# Varying a minibinder against a Coniochaeta hypersensitive response-inducing protein

The target was the hypersensitive response-inducing protein from Coniochaeta, or possibly one domain of it: MKSFALAALTILSAASAAPLETRQTSTEFDVTGFNAGCVPHSSLCYFNLNAAVSPSKSVVCSASALSYEVIPDLAPTACNDSSVSFSFTHVEGGADLEINWGYDAGRNLTGTHFIADSEIVWTNTQIPTGTVQAYDGPADFVIGDLQAIAVL

The starting design was a 70-residue helical minibinder: GLSEEEFDREERKFLRFEEKFFRENGGKFTRALFRELMRRAEEKLPEYMEYYKKNLPSPKEEEDKMFDRQ

Folding the sequences together gives this model.
Amino acid sequence: MKSFALAALTILSAASAAPLETRQTSTEFDVTGFNAGCVPHSSLCYFNLNAAVSPSKSVVCSASALSYEVIPDLAPTACNDSSVSFSFTHVEGGADLEINWGYDAGRNLTGTHFIADSEIVWTNTQIPTGTVQAYDGPADFVIGDLQAIAVL
Amino acid sequence: GLSEEEFDREERKFLRFEEKFFRENGGKFTRALFRELMRRAEEKLPEYMEYYKKNLPSPKEEEDKMFDRQ
């Protein structure tokens, strides 16, 4: 196989968008304090996290949702800075936690962290019977492989 | 204390009250709104809330879980 890809890769413009986008996508979101669950004897469930979307920008994301005993999907919800939002969506085998950051006009970075079904557990309550779901996985994690999305 | 039947009746009232309060606030809770919900529940359902404080996870513990603040 010839090294034709080398010539194509060196479009003689080392500043091609791909290298810049690759550096952009190597930026990561640092999540700390991720917590989700449902309130016993209540129709409320909650989601909380802190996200460092860049070395100079950190936000607090929180939401509540109506659901009885089961952690529900959460539609995209703005954090305490409206340029950052998060969502939680059940998928096969678990759920996706997504964080989106509009870092510039028409420019977004999106990262997704998979939460396995085994990380959502049923917890005991004081009612004679009954349990509620809660997240029991790592509270801190890094979301890499961010996707750059132009929002026009 | 409340009998089991009385507790179930009061809890259903609380759940309906909570759902209405949540919807009236656009489906989003803040710590202040949660405290107001609990304050109103104490006014509307005093016997249920007295039982709740004695026998169920405290509102403060649940507040901290929901808002995850120091």
């Amino acid at each position: 196989m010839k090294s034709f890809a080398l010539a194509a890769l060196t479009i003689l413009s080392a500043a091609s968008a791909a290298p810049l986008e690759t550096r952009q996508t190597s930026t990561e979101f640092d999540v700390t304090g991720f917590n989700a669950g449902c309130v016993p004897h209540s129709s409320l469930c909650y989601f909380n996290l802190n996200a460092a979307v860049s070395p100079s920008k950190s936000v607090v994301c929180s939401a509540s949702a109506l659901s009885y005993e089961v952690i529900p999907d959460l539609a995209p919800t703005a954090c305490n800075d409206s340029s950052v939002s998060f969502s939680f969506t059940h998928v096969e085998g678990g759920a996706d936690l997504e964080i989106n950051w509009g870092y510039d006009a028409g420019r977004n970075l999106t990262g997704t962290h998979f939460i396995a079904d085994s990380e959502i557990v049923w917890t005991n309550t004081q009612i004679p019977t009954g349990t509620v779901q809660a997240y029991d996985g790592p509270a801190d994690f890094v979301i890499g492989d961010l996707q750059a999305i132009a929002v026009l | 204390g409340l009998s089991e039947e009385e507790f179930d009746r009061e809890e259903r009232k609380f759940l309906r009250f909570e759902e209405k309060f949540f919807r009236e606030n656009g489906g989003k809770f803040t710590r202040a709104l949660f405290r107001e919900l609990m304050r109103r529940a104490e006014e509307k359902l005093p016997e249920y809330m007295e039982y709740y404080k004695k026998n169920l996870p405290s509102p403060k513990e649940e507040e901290d879980k929901m808002f995850d603040r120091q």

The site on the target combined a loop, running from V39 through P40, H41 and S42 to S43, with a strand surface that included L44, Y46, N48, S64 and L66. The binder's first helix lay along the loop and reached the strands, while its fourth helix met target V39, Y46 and N48.

All structures and outcomes here came from a structure prediction model, and binding was never measured. Each candidate was made from the current lead, the best design up to that point, and compared with it.

## Candidate 1: L15I

Binder L15, in the first helix, rested against target S42. With isoleucine there, the candidate scored level with the starting design, which remained the current lead. I15 touched target H41, S42 and Y68, and binder E11 gained a hydrogen bond to that tyrosine, but the wider contact brought no predicted benefit.

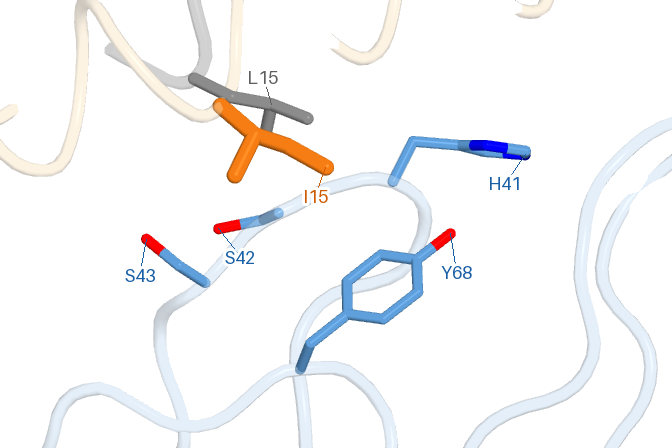
L15I is shown with target H41, S42, S43 and Y68, with the old side chain gray, the new one orange and target residues blue. Here and below, any dashes link polar atoms that lie close in one sampled model; a bond that most other predictions lack is treated as absent in the text.

## Candidate 2: F22E

Further along the first helix, F22 covered target L44, S64 and L66. Exchanging it for glutamate made no clear difference, and the mutation was not kept. E22 hydrogen-bonded to target S64 and still touched L66, so a polar contact may have offset the lost nonpolar ones.

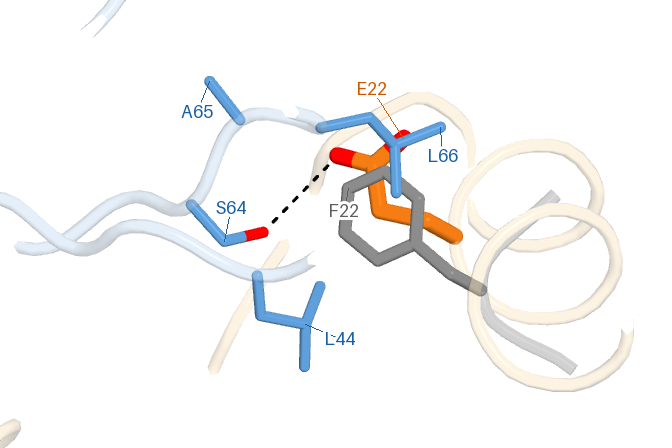
F22E is shown with target L44, S64, A65 and L66.

## Candidate 3: E18R

Binder E18, also in the first helix, hydrogen-bonded to the side chains of target S42 and S43 and to the S43 backbone, while leaning on L44. The arginine version scored far below the current lead and was dropped. The model could not place this binder reliably, leaving no contacts to interpret. A carboxylate accepts hydrogen bonds from hydroxyls and backbone amides, a role that the longer, positively charged arginine probably could not fill.

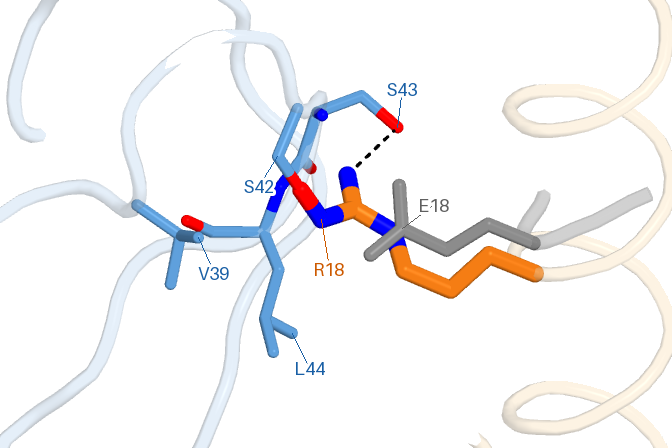
E18R is shown with target V39, S42, S43 and L44.

## Candidate 4: Y52R

In the third helix, Y52 only grazed target P40 and H41. Arginine in its place scored above the current lead, and Y52R was carried forward. R52 formed a hydrogen bond to the backbone of target H41. Its flexible side chain, tipped with hydrogen bond donors, likely reached a carbonyl that the rigid tyrosine could not.

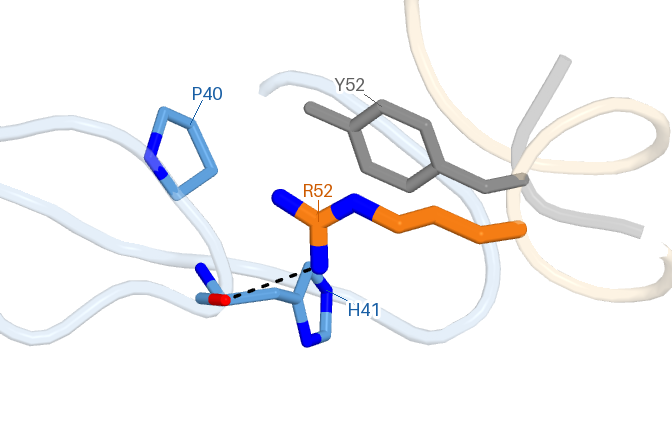
Y52R is shown with target P40 and H41.

## Candidate 5: D68P

Binder D68, in the tail after the fourth helix, had only faint contact with target N35. The proline candidate scored above the current lead and replaced it. P68 settled against target N48. Proline restricts the backbone and offers a compact nonpolar ring, either of which may have helped seat the tail on the strands.

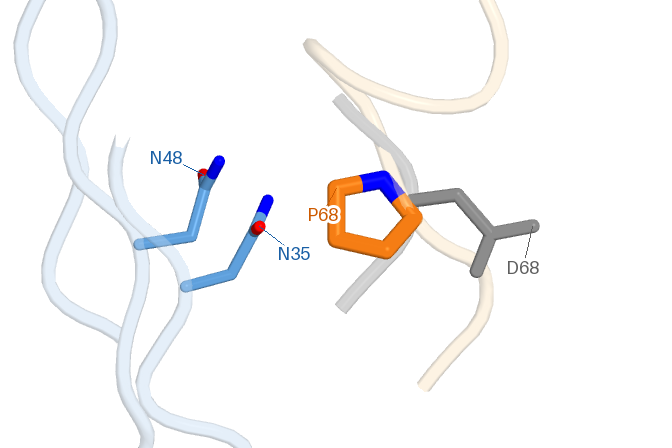
D68P is shown with target N35 and N48.

## Candidate 6: N55F and M66Y

Third-helix N55 brushed target I127 and P128. Fourth-helix M66 lay against target V39, L44 and Y46, with its backbone hydrogen-bonded to N48. Making both positions aromatic put the candidate below the current lead, and neither mutation was kept.

F55 sat more fully on target I127 and P128, while Y66 preserved the methionine's contacts except for L44. Binder E62 also lost target V39, and the binder's K65 backbone lost its bond to target N35. The tyrosine may have displaced the fourth helix, although neither mutation was tested alone.

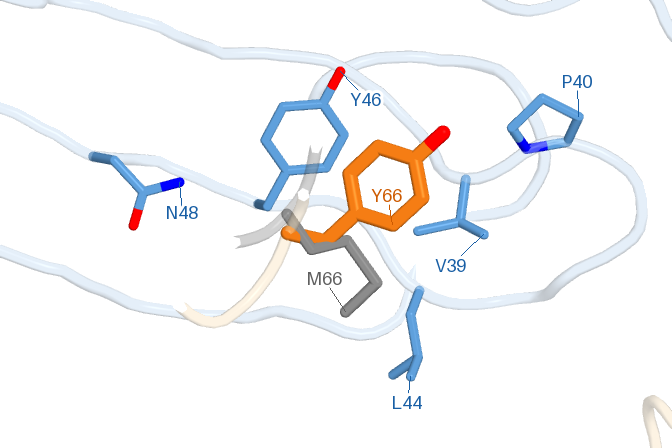
M66Y is shown with target V39, P40, L44, Y46 and N48.

## Candidate 7: F29Y

In the current lead, F29 touched target L44 from the loop after the first helix. Adding a hydroxyl left the design about even, so phenylalanine stayed. Y29 spread across target L44, S64, A65 and L66, but binder E18 lost a hydrogen bond to target S43, and binder E19 and F22 gave up strand contacts. The gains and losses plausibly cancelled.

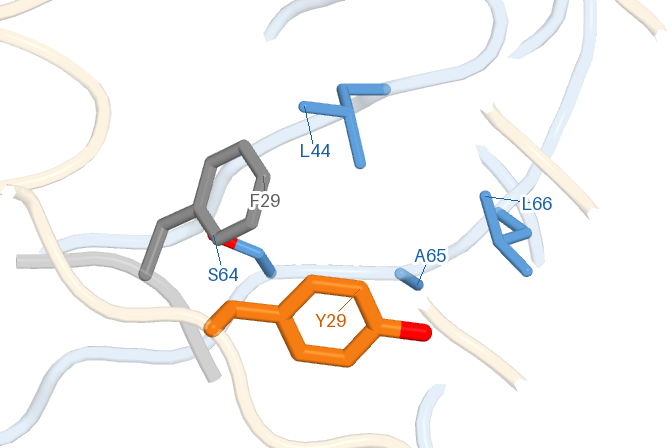
F29Y is shown with target L44, S64, A65 and L66.

## Candidate 8: E11V

First-helix E11 lay against target H41 and hydrogen-bonded to it. Valine sent the candidate far below the current lead and was discarded. V11 still touched the histidine but could not hydrogen-bond to it, and binder R52 shifted its bond from the backbone of target H41 to that of P40. Nonpolar contact was apparently a poor substitute for a polar partner here.

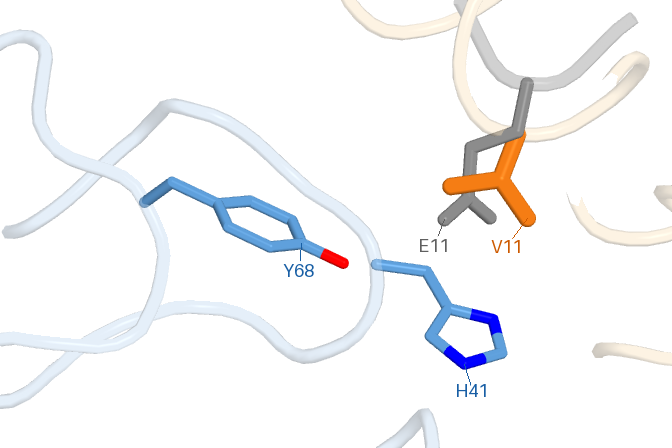
E11V is shown with target H41 and Y68.

## Candidate 9: F14H

F14, in the first helix, sat at the edge of contact with target H41. The histidine candidate scored on a par with the current lead and was set aside. H14 was just as marginal, suggesting that this position contributed little, although binder R52 gained a bond to the backbone of target P40.

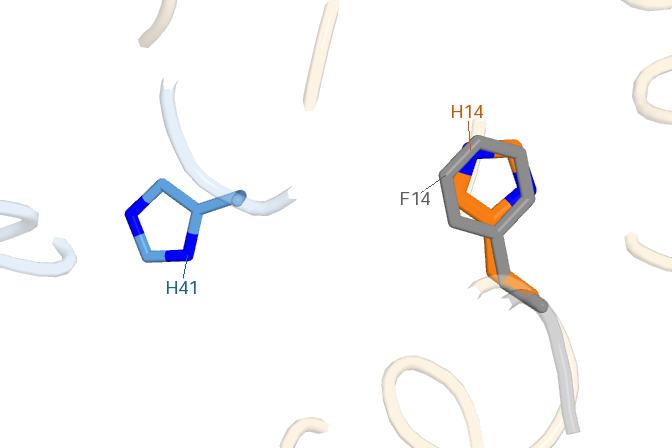
F14H is shown with target H41.

## Candidate 10: K28R

Binder loop residue K28 made no lasting contact with the target. Arginine scored about the same, and the current lead stood. R28 found no steady partner either, consistent with a charge-preserving swap outside the interface.

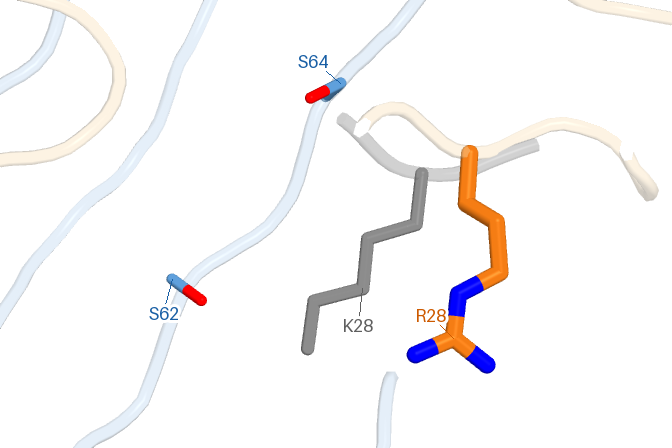
K28R is shown with target S62 and S64.

## Candidate 11: F22Y

The ring of binder F22 now covered target L44, S64, A65 and L66. With tyrosine, the design roughly tied the current lead and did not replace it. Y22 hydrogen-bonded to the backbone of target S64 and kept A65 and L66, but left L44, while binder E18 lost a bond to target S43. As with glutamate here, a new polar contact seemed only to balance what was lost.

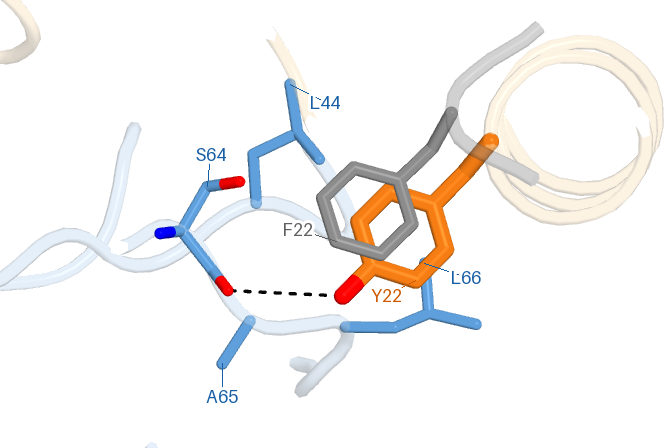
F22Y is shown with target L44, S64, A65 and L66.

## Candidate 12: E18T

Threonine replaced binder E18, the hydrogen bond partner of target S42 and S43. This candidate scored far below the current lead and went no further. T18 touched only target L44, and the bonds to the serines were gone. Although polar, threonine was probably too short to reach them.

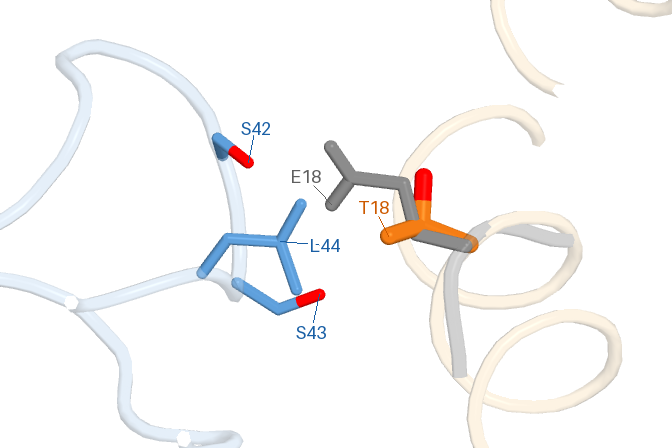
E18T is shown with target S42, S43 and L44.

## Candidate 13: E11D

This mutation shortened binder E11, the partner of target H41, while preserving its charge. It scored below the current lead, so glutamate stayed. D11 still touched and hydrogen-bonded to the histidine, but contacts shifted along the helix, with a bond to target S43 passing from binder E18 to E19. The shorter side chain may have reached H41 only with less favorable geometry.

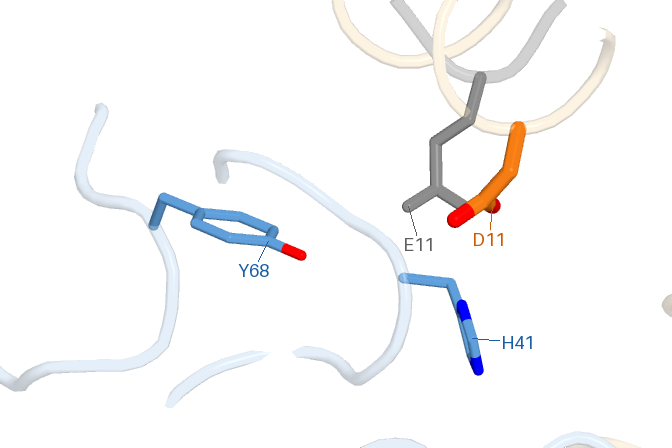
E11D is shown with target H41 and Y68.

## Candidate 14: R69N

R69, in the binder's tail, had no stable partner on the target. Asparagine lifted the candidate above the current lead, and R69N joined Y52R and D68P. N69 rested on target V60, suggesting that a smaller, neutral side chain fitted this edge of the strands more readily.

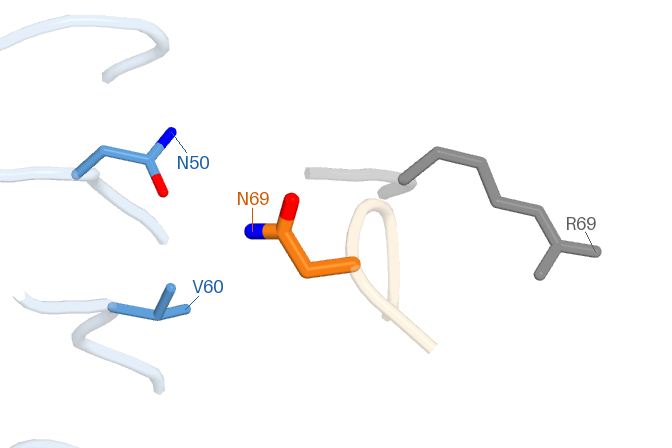
R69N is shown with target N50 and V60, with the old binder laid onto the new pose.

## Candidate 15: L56F

Binder L56, in the loop after the third helix, contacted target H41. Phenylalanine scored neither clearly above nor below the current lead and was not adopted. F56 also reached target I127 and P128, while binder E62 lost target V39. There seemed to be room for a ring, but no net advantage in it.

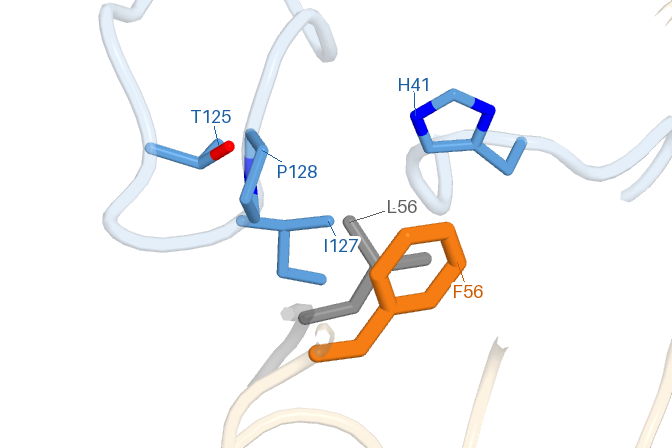
L56F is shown with target H41, T125, I127 and P128.

## Candidate 16: E11D

Aspartate again replaced binder E11 opposite target H41, this time in the design carrying N69. The result fell below the current lead and was rejected. D11 kept its bond to the histidine, and binder R52 and L56 even gained contacts. The contacts did not explain the drop, but its recurrence suggested that glutamate's length mattered.

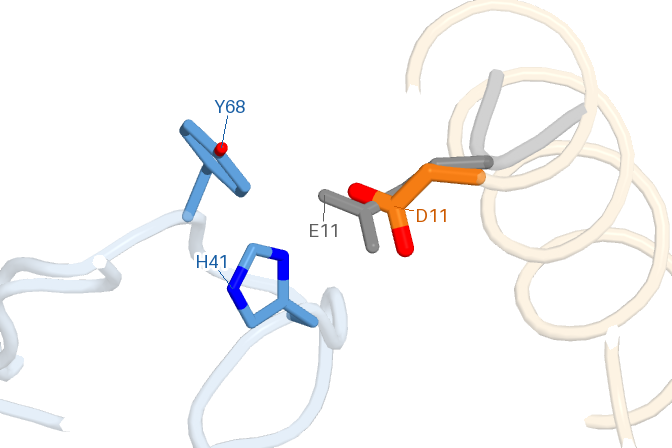
E11D is shown beside target H41 and Y68.

## Candidate 17: F29M and F34H

Binder F29, in the loop, and F34, in the second helix, both touched target L44. Changed together to methionine and histidine, they scored above the current lead, and both mutations were kept. M29 stayed on target L44, H34 had no persistent target contact, and binder M66 regained L44. Removing the bulky rings may have eased crowding around that leucine, but neither mutation could be credited separately.

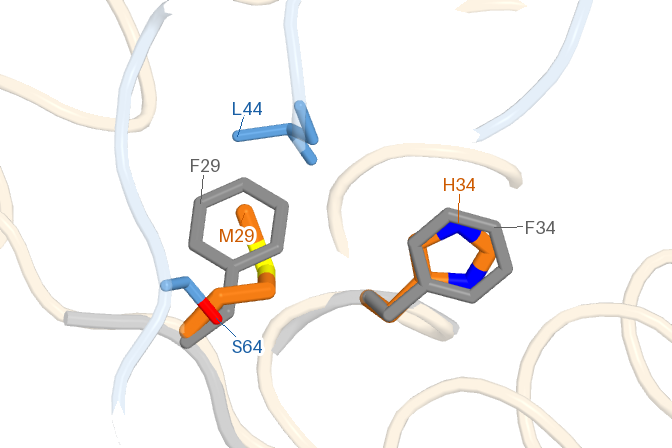
F29M and F34H are shown with target L44 and S64.

## Candidate 18: L15D and E36R

Binder L15 by now contacted target S42, S43 and Y68, whereas second-helix E36 had no regular contact. With aspartate and arginine in their respective places, the candidate about matched the current lead, which was retained. D15 touched only target Y68, and R36 remained uninvolved. Taken with L15I, this suggested that position 15 was tolerant.

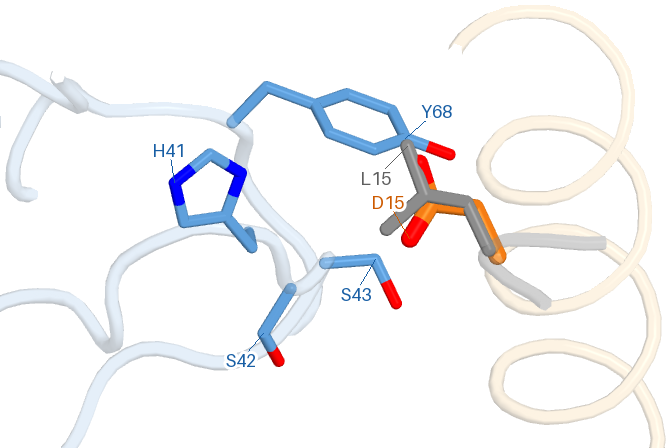
L15D is shown with target H41, S42, S43 and Y68.

## Candidate 19: E18N and N69Q

Binder E18 held target S42 and S43, including the S43 backbone, and binder N69 touched target V60. The paired mutations scored below the current lead and were dropped. N18 still hydrogen-bonded to the serine side chains but lost the backbone bond. Q69 kept target V60 and added a bond to N50. Given the other results at position 18, the loss of glutamate's reach and charge was the likelier cause, though the pairing left this uncertain.

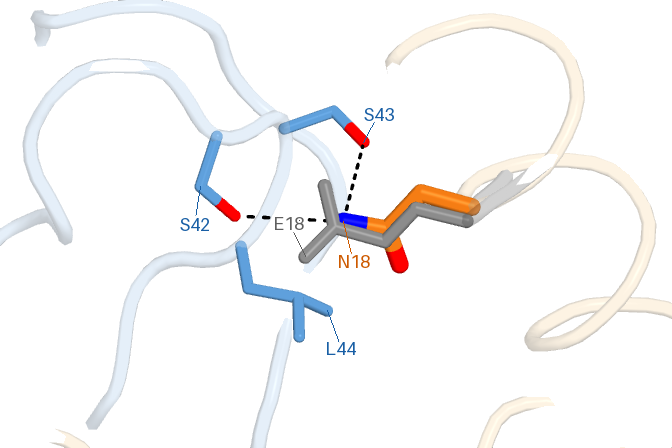
E18N is shown with target S42, S43 and L44.

## The final design

Candidate 17 was the best overall, carrying F29M, F34H, Y52R, D68P and R69N. It scored far above the starting design, and its interface was predicted with confidence.

Its sequence was: GLSEEEFDREERKFLRFEEKFFRENGGKMTRALHRELMRRAEEKLPEYMEYRKKNLPSPKEEEDKMFPNQ

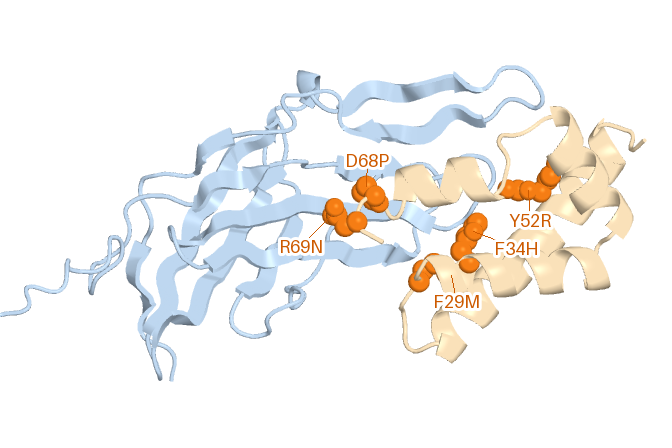
The final complex is shown with the target pale blue, the binder pale orange and the side chains that differ from the start as orange spheres.

## What the predictions favored for this target

The predictions depended most on glutamates at binder positions 11 and 18, the first hydrogen-bonded to target H41 and the second to target S42 and S43. Every candidate that replaced either scored lower, whether the substitute was nonpolar, positive, neutral and polar, or simply shorter. Arginine at binder position 52 was favored as a donor to the backbone of the same target loop.

On the strands, the favored arrangement placed binder M29 and M66 against target L44, with histidine at binder position 34 withdrawn from the contact. In the tail, it placed binder P68 on target N48 and the small, neutral N69 on target V60. Binder positions 14, 15, 22, 28 and 56 tolerated the alternatives tried.

The predictions argued against disturbing either glutamate and against combining N55F with M66Y. They also gave no reward for simply covering more of the target with a larger aromatic side chain.